# Designing a nanobody against HU-alpha

Polar and charged side chains on an exposed helix are already well served by water. A binder has to displace that water and pay for it with good hydrogen bonds, ion pairs and close packing. This is the problem posed by our largely helical site on HU-alpha, a DNA-binding protein from Halomonadaceae.

Target sequence: MRKPELAAAIAERADLSKDKASQVLNVILDEITGSVSDGKDVSLIGFGTFTVRERAARTGKNPQTGEPLTIPASKTVAFKPGKGLKDAVTK

Starting nanobody: EVQLAESGGGLVEPGGSLRLSCAASGRGFHILTMGWGRQAPGKQRELVATIGFFGATNYVDSVKGRFTISRDNAKNTVYLQMNSLKPEDTAVYYCNAVGRRSSGPKEESWGQGTQVTVSS

Folding the sequences together gives this model.
């Protein structure tokens, strides 16, 4: 299932126009993106949590010289499935 | 740094149409929100339309139904289709982008502006 098919399902099941359903889906995605880009989780109880994992800057070694160098901080995005979603798969 | 290049401004009669475009460039910068602001003479700059990376749009009431914002993420380009233009739409229109580098803070950027004049 791709984004347009999901929007069509929303339109049908929620009795919305296709344009309105597409806007709703876009808002959901943009709000999740904005929150996680700010380092804040989006938790949907029973479904799952969109979260950011951070790694602090650390010291490594230059492999050519052996001298210390700084490895910069990094961030990754993750999804932690909730019970309702996991139960739907593993029943 | 993000660089924003606007185009499409000009002189148009009331009821006319213009299409603004703005290309964003800057490697390593992930653009989340793009938009258009305007500043009329003697007034503060105001955002009139915004669009999120996945296409969520917002408009101020004075342009709803007349202006349509869109974006092409592959080109990092935002467009503003302005229809049914009125003299009160006369302003310098500025491209706006909000994004961030890797682990850096969110940054907001504005373009140099393009003049839109609506008069008889």
């Amino acid at each position: 299932m791709r984004k347009p098919e999901l929007a069509a399902a929303i339109a049908e099941r929620a009795d919305l126009s296709k344009d309105k359903a597409s806007q709703v889906l876009n808002v959901i995605l943009d709000e999740i993106t904005g929150s996680v880009s700010d380092g804040k989780d989006v938790s949907l109880i029973g479904f799952g949590t969109f979260t950011v994992r951070e790694r602090a800057a650390r010291t490594g070694k230059n492999p050519q010289t052996g001298e210390p160098l700084t490895i910069p901080a990094s961030k990754t995005v993750a999804f932690k499935p909730g019970k309702g979603l996991k139960d739907a798969v593993t029943k | 740094e993000v660089q924003l290049a606007e185009s499409g401004g000009g002189l148009v009669e009331p009821g006319g149409s213009l299409r603004l475009s703005c290309a964003a460039s800057g490697r390593g910068f992930h653009i989340l929100t793009m938009g258009w602001g305007r500043q009329a003479p003697g007034k503060q700059r105001e955002l009139v339309a915004t669009i999120g990376f996945f296409g969520a749009t917002n408009y101020v009431d004075s342009v709803k139904g007349r202006f349509t914002i869109s974006r092409d993420n592959a080109k990092n380009t935002v467009y503003l289709q302005m229809n049914s233009l009125k003299p009160e739409d006369t302003a310098v229109y500025y491209c706006n982008a909000v994004g961030r580098r890797s682990s850096g803070p969110k940054e907001e950027s504005w373009g140099q502006g393009t003049q839109v004049t609506v008069s008889s």

Every structure and binding outcome here is a computed prediction, with no assay behind it. Residues are numbered sequentially along each chain, not by an antibody scheme.

At the start, the binder's CDR2 loop lies along target residues Gln23 to Asp30, while CDR3 reaches Ser37 and Asp38. In each round, a script swaps binder residues in the baseline, the best design so far.

## Round 1: G52E and G55W

Both glycines sit in CDR2. Gly52 grazes the target's Asp30, and Gly55 hydrogen-bonds to it through the backbone.

Predicted binding under these swaps is severely impaired. No reliable pose emerges, and the baseline stays. Glutamate may repel Asp30, or tryptophan may crowd the loop.

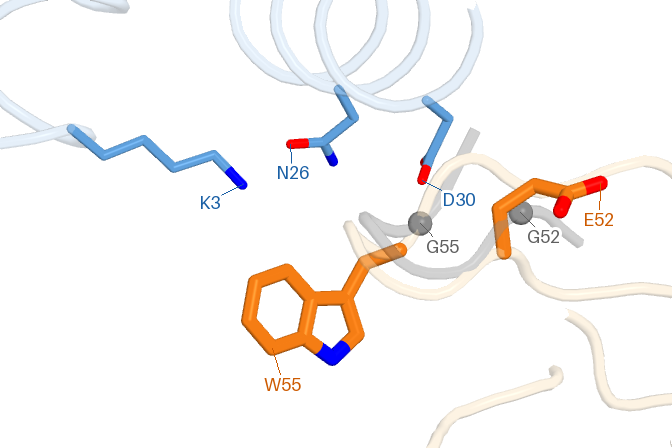
G55W and G52E near target Lys3, Asn26 and Asp30, with old side chains gray, new ones orange and target residues blue. These views use one predicted model apiece and draw its polar contacts as dashes; the text counts only contacts that most of the models share.

## Round 2: A56N and R100Q

Ala56 rests against target Asn26, Val27 and Asp30, with a backbone bond to Asp30. In CDR3, Arg100 forms a salt bridge with target Asp38 and bonds to Ser37's backbone, but sits near the like-charged Lys75.

It seems that this variant, as modelled, binds far less strongly than the baseline. Its placement is uncertain, so we can only suspect that asparagine fits poorly in alanine's space.

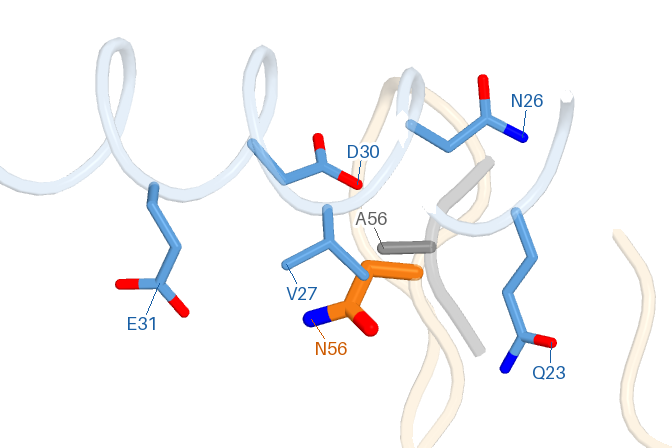
A56N beside target Asn26, Val27 and Asp30.

## Round 3: G52A and K106G

Gly52 skims target Asp30, while CDR3's Lys106 pairs with target Asp38.

If we introduce these swaps, we expect much looser binding, and we keep the baseline. The model finds no convincing arrangement. Losing the lysine's ion pair is one possible cause.

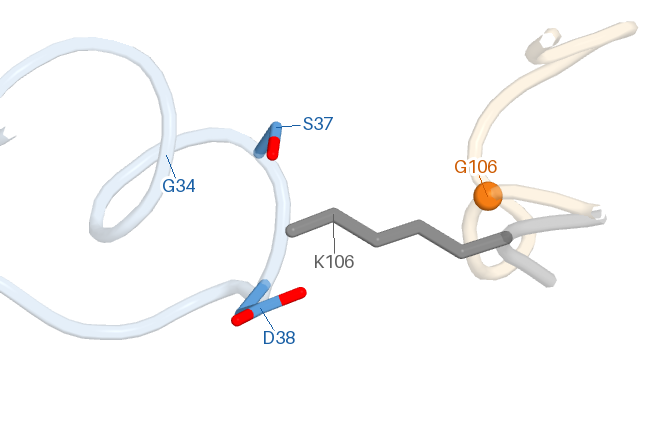
K106G, overlaid on the earlier pose, near target Gly34, Ser37 and Asp38.

## Round 4: F53W, A56Y and R100L

The backbones of Phe53 and Ala56 both bond to target Asp30, and Arg100 engages target Ser37 and Asp38.

As for this trio, the binder is predicted to end up binding far worse, so none is kept. There is no dependable pose, though tyrosine plausibly overfills the space at 56.

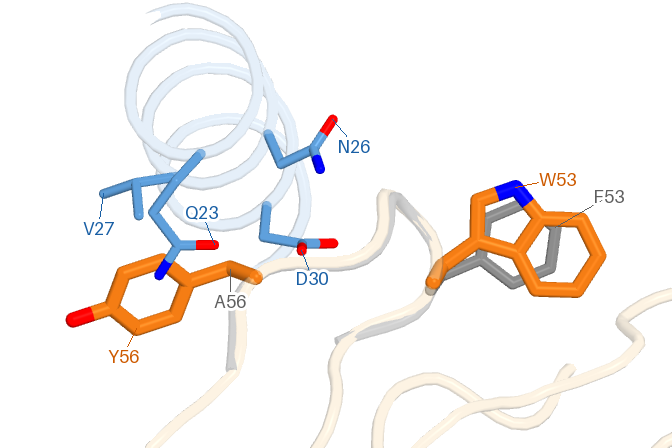
A56Y and F53W, overlaid on the earlier pose, beside target Asn26, Val27 and Asp30.

## Round 5: G52S and R100Y

These swaps replace Gly52, at the edge of target Asp30, and Arg100, a partner of target Asp38.

With this pair, the binder is modelled to hold the target much more loosely, and the baseline stands. Without a trustworthy complex, we cannot say which swap matters.

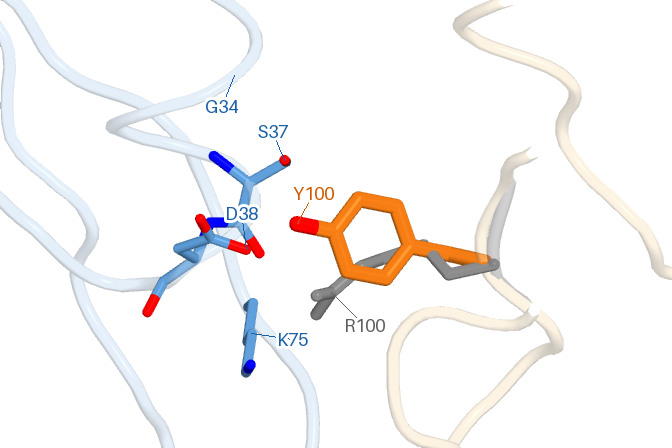
R100Y, overlaid on the earlier pose, near target Ser37, Asp38 and Lys75.

## Round 6: G55N and R100N

Gly55 supplies a backbone bond to target Asp30, and Arg100 a salt bridge to target Asp38.

Predicted binding is roughly preserved, and the baseline is unchanged. Asn55 only brushes the helix, Asn100 loses steady contact, and Phe54 drops its backbone bond to target Lys3. A new bond from Lys106 to target Gly34's backbone may compensate. Arg100 therefore looks dispensable, at least in this combination.

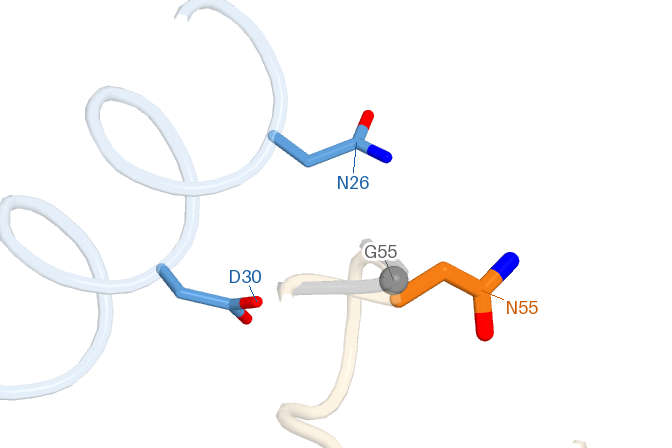
G55N beside target Asn26 and Asp30.

## Round 7: G52V, G55Y and R100L

Both glycines border target Asp30, while Arg100 reaches target Ser37 and Asp38.

This variant is expected to bind far less strongly than the baseline and is dropped. No pose is credible, but bulk replacing two flexible glycines could distort CDR2.

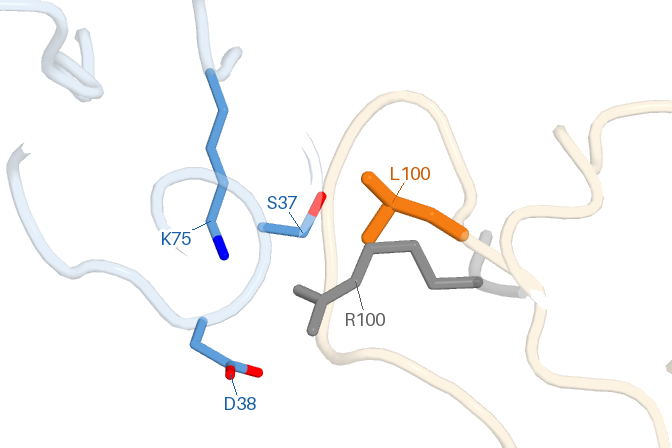
R100L near target Ser37, Asp38 and Lys75.

## Round 8: F53L, F54W and T57Y

Phe53's backbone bonds to target Asp30. Phe54 lies against target Leu29 and Asp30, with backbone bonds to Lys3, Asn26 and Asp30. Thr57's backbone bonds to target Gln23.

If we make these swaps, we see tighter predicted binding, and all three enter the baseline. The earlier contacts survive. Trp54 adds a hydrogen bond to target Thr33, presumably through the indole NH that phenylalanine lacks, and Tyr57 lays its ring against Gln23. Either addition could explain the gain.

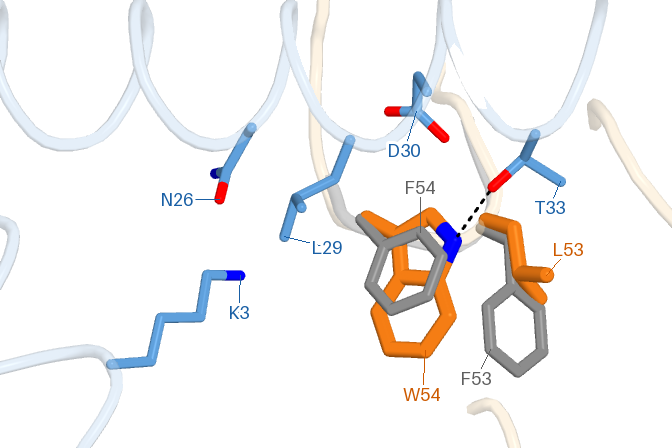
F54W and F53L near target Leu29, Asp30 and Thr33.

## Round 9: W54Y, Y57T and R100K

Trp54 bonds to target Thr33, Tyr57 covers target Gln23, and Arg100 pairs with target Asp38.

As for these swaps, the binder ends up binding worse in the model, so the baseline holds. Tyr54 touches Thr33 but loses the bonds to it and to Asn26, and Thr57 hardly reaches Gln23. Lys100 keeps the Ser37 bond without the salt bridge. Any of these losses could contribute.

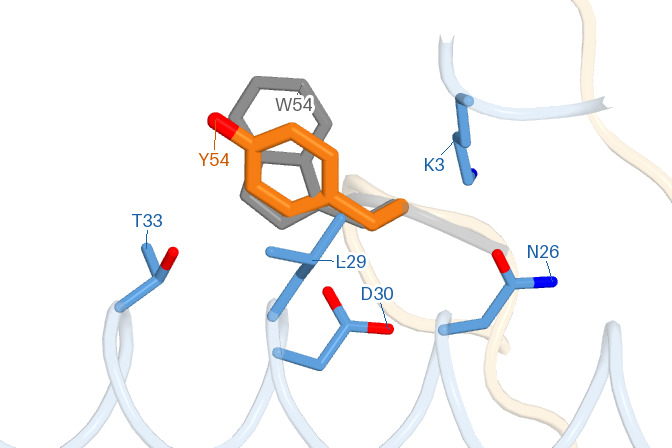
W54Y near target Asn26, Leu29, Asp30 and Thr33.

## Round 10: W54F, Y57T and K106R

Trp54 and Tyr57, which meet target Thr33 and Gln23, revert to their starting residues. Lys106, paired with target Asp38, becomes arginine.

This binder is predicted to hold the target more loosely and is set aside. Arg106 keeps the salt bridge and adds bonds to target Gly34 and Ser37. However, Phe54 bonds to neither Thr33 nor Asn26, and Thr57 only skims Gln23. The shared losses in rounds 9 and 10 suggest that Trp54, Tyr57 or both matter.

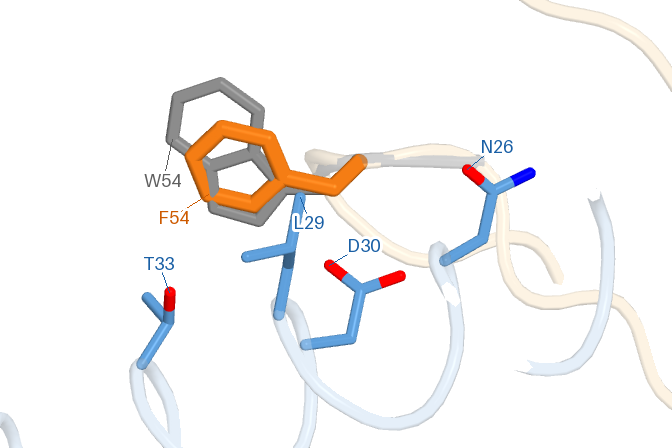
W54F near target Asn26, Leu29, Asp30 and Thr33.

## Round 11: G52F and K106R

Gly52 lightly touches target Asp30, and Lys106 forms an ion pair with target Asp38.

Computed binding is greatly impaired, and the baseline remains. No clear pose forms. Since Arg106 was accommodated in round 10, Phe52 is the likelier cause.

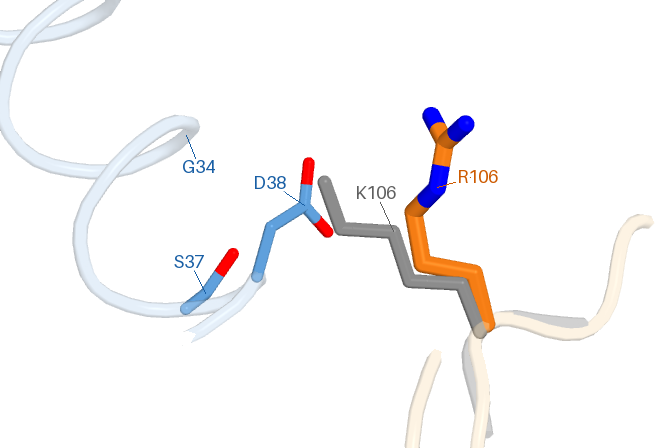
K106R, overlaid on the earlier pose, near target Gly34, Ser37 and Asp38.

## Round 12: G52N, G55I and Y57F

The two glycines flank target Asp30, and Tyr57 leans on target Gln23.

It seems that this variant, as computed, binds much less strongly than the baseline, which we retain. The model cannot place it reliably. Beta-branched isoleucine may resist a backbone shape that glycine adopts easily.

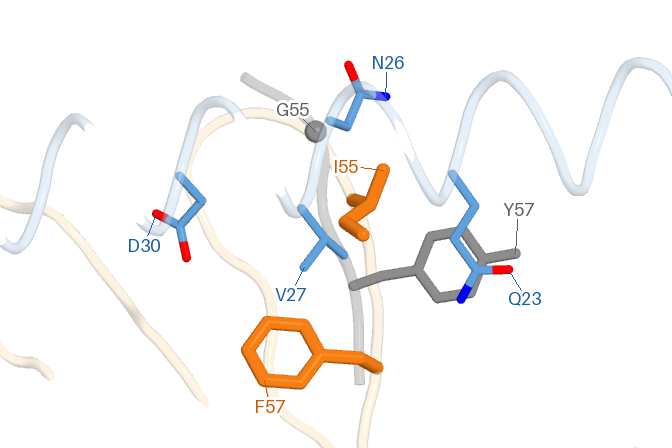
G55I and Y57F beside target Gln23, Asn26 and Asp30.

## Round 13: A56S and R100K

Ala56 nestles among target Asn26, Val27 and Asp30, while Arg100 engages target Ser37 and Asp38.

If we introduce this pair, we expect tighter binding, and both swaps join the baseline. Ser56 keeps alanine's contacts and adds a hydrogen bond to Asp30, as suits a small hydroxyl beside a carboxylate. Lys100 gives up the salt bridge, while Lys106 gains a bond to target Gly34's backbone. Serine is an attractive explanation, but it is not tested alone.

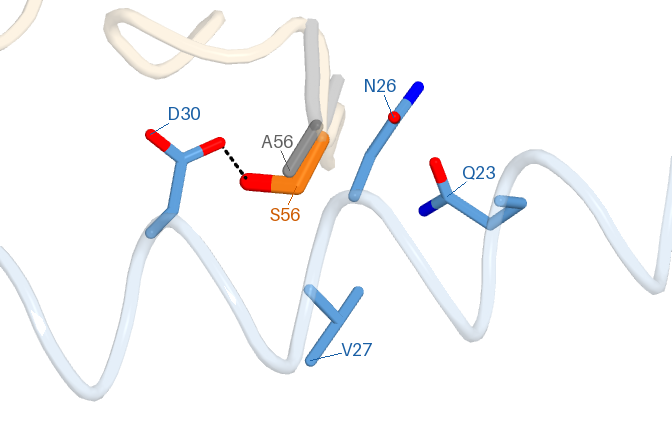
A56S beside target Asn26, Val27 and Asp30.

## Round 14: G52L, S103F and K106E

Gly52 grazes target Asp30, and CDR3's Ser103 grazes target Lys75. Lys106 bonds to target Gly34, Ser37 and Asp38.

As for this set, the binder's predicted binding ends up worse, and the baseline stays. Leu52 now presses on Asp30, while Ser56 stops packing there. Phe103 meets the target's Glu54, Ala73, Ser74 and Lys75, but Glu106 disengages. Reversing the charge beside Asp38 probably costs more than the new contacts return.

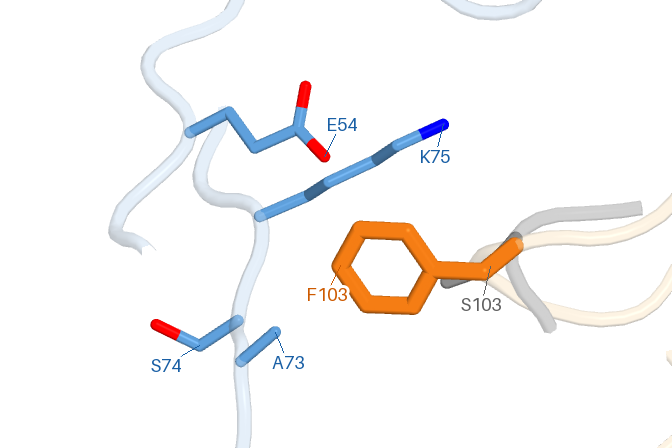
S103F against target Glu54, Ala73, Ser74 and Lys75.

## Round 15: L53Y, S56A and S103W

Leu53 and Ser56 both bond to target Asp30, and Ser103 sits at the fringe of target Lys75.

With these swaps, the binder is expected to hold more loosely, so none carries forward. Tyr53 keeps its backbone bond, and Trp103 finds no lasting partner. Ala56 loses the hydroxyl bond and packing at Asp30, and Gly55 loses its bond too. A thinner network around Asp30 is a likely cause.

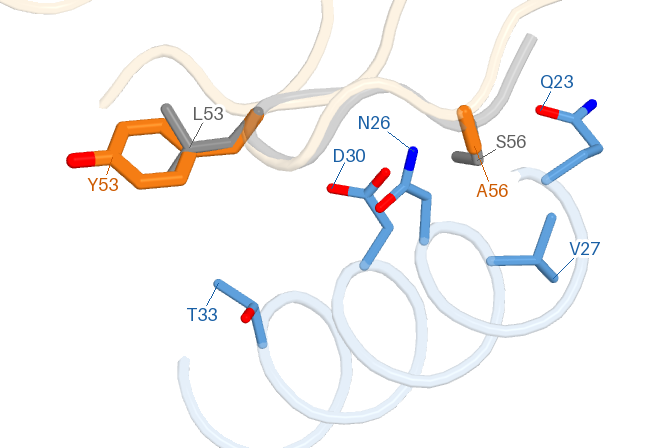
S56A and L53Y near target Asn26, Val27, Asp30 and Thr33.

## Round 16: N58T, S102Y and G104A

Asn58 in CDR2, and Ser102 and Gly104 in CDR3, have no persistent contact with the target.

Predicted binding is improved, and all three swaps enter the baseline. Thr58 and Ala104 remain unengaged, but Tyr102 settles against target Asp38. Arg101 now pairs with target Glu31, lies against Gly34 and bonds through its backbone to Asp38. Meanwhile, Lys100 loses its Ser37 bond, and Lys106 its Gly34 bond and salt bridge. CDR3 apparently rearranges so that Arg101 serves this acidic patch.

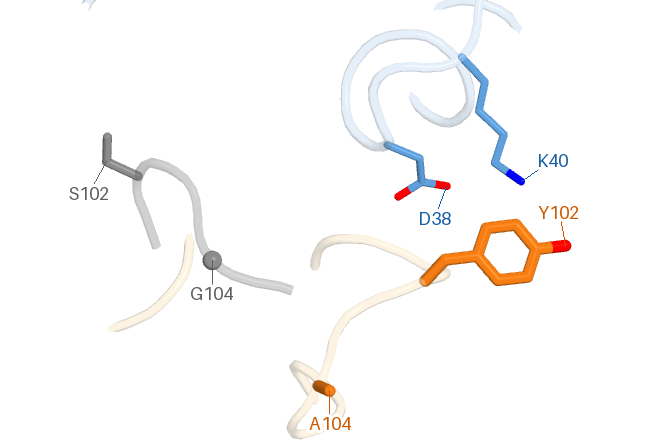
S102Y and G104A near target Asp38 and Lys40, with the old binder overlaid on the new pose.

## Round 17: G52A, G55A and R101F

Gly52 skims target Asp30, and Gly55 bonds to it. Arg101 forms salt bridges with target Glu31 and Asp38.

This variant is predicted to bind less strongly than the baseline and is dropped. Ala52 fits against Asp30, but Ala55 loses its bond, and Trp54 loses its bond to target Lys3. Phe101 scarcely reaches Asp38. A neutral ring cannot replace ion pairs, which probably explains part of the decline.

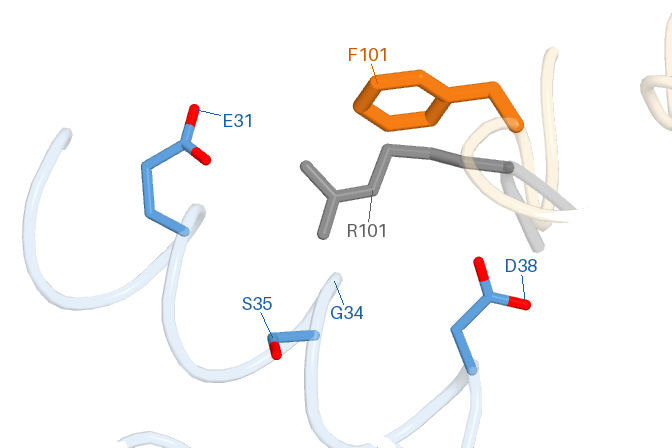
R101F near target Glu31, Gly34 and Asp38.

## Round 18: L32Y, Y57F and K100D

Leu32 in CDR1 brushes target Thr33, Gly34 and Ser37. Tyr57 covers target Gln23, and Lys100 rests on target Ser37 near Lys75.

If we make these swaps, we see looser predicted binding, so the baseline stands. Tyr32 fits against Thr33 and Ser37, Phe57 keeps tyrosine's contacts, and Tyr102 reaches target Ala73 and Ser74. However, Asp100 disengages, and Arg101 loses its Glu31 salt bridge, Gly34 packing and backbone bond to Asp38. Negative charge near the acidic patch may unsettle CDR3.

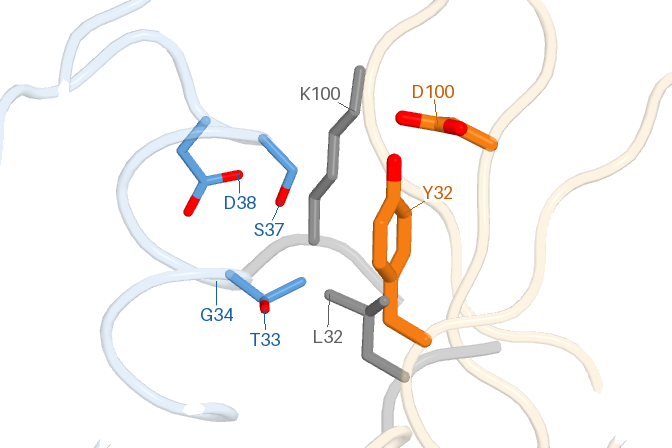
L32Y and K100D near target Thr33, Gly34, Ser37 and Asp38.

## What this target asks of a binder

The best design comes from round 16 and carries F53L, F54W, A56S, T57Y, N58T, R100K, S102Y and G104A. Its predicted binding is far better than the start's, although the modelled interface is only moderately confident.

Final sequence: EVQLAESGGGLVEPGGSLRLSCAASGRGFHILTMGWGRQAPGKQRELVATIGLWGSYTYVDSVKGRFTISRDNAKNTVYLQMNSLKPEDTAVYYCNAVGKRYSAPKEESWGQGTQVTVSS

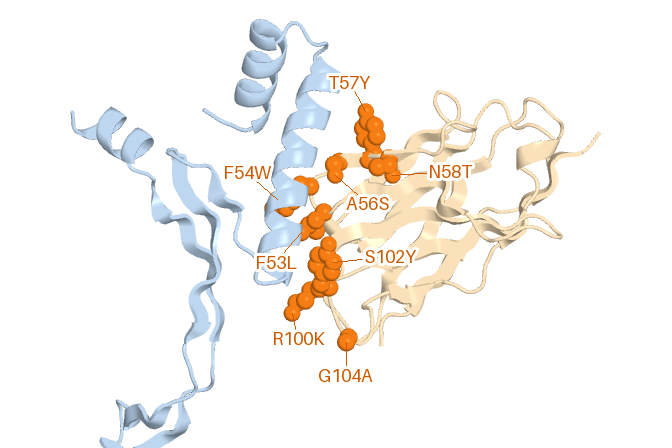
The final complex, with the target pale blue, the binder pale orange and side chains that differ from the start as orange spheres.

The predictions favor a CDR2 that surrounds target Asp30 with backbone hydrogen bonds from binder positions 53 to 56. They favor tryptophan at 54, covering target Leu29 and bonding to Thr33, a small hydroxyl at 56 for Asp30, and an aromatic ring at 57 against Gln23. In CDR3, they favor arginine at 101 for target Glu31 and Asp38, with Tyr102 alongside Asp38.

They disfavor bulky residues at binder positions 55 and 56 and acidic ones at 100 and 106. Glycine is the safest choice at 52, where every replacement belongs to a variant with weaker predicted binding. Because swaps always come in groups, these preferences are inferences. Overall, the predictions favor adding contacts only where the Asp30 network and the charge pairing at Glu31 and Asp38 survive.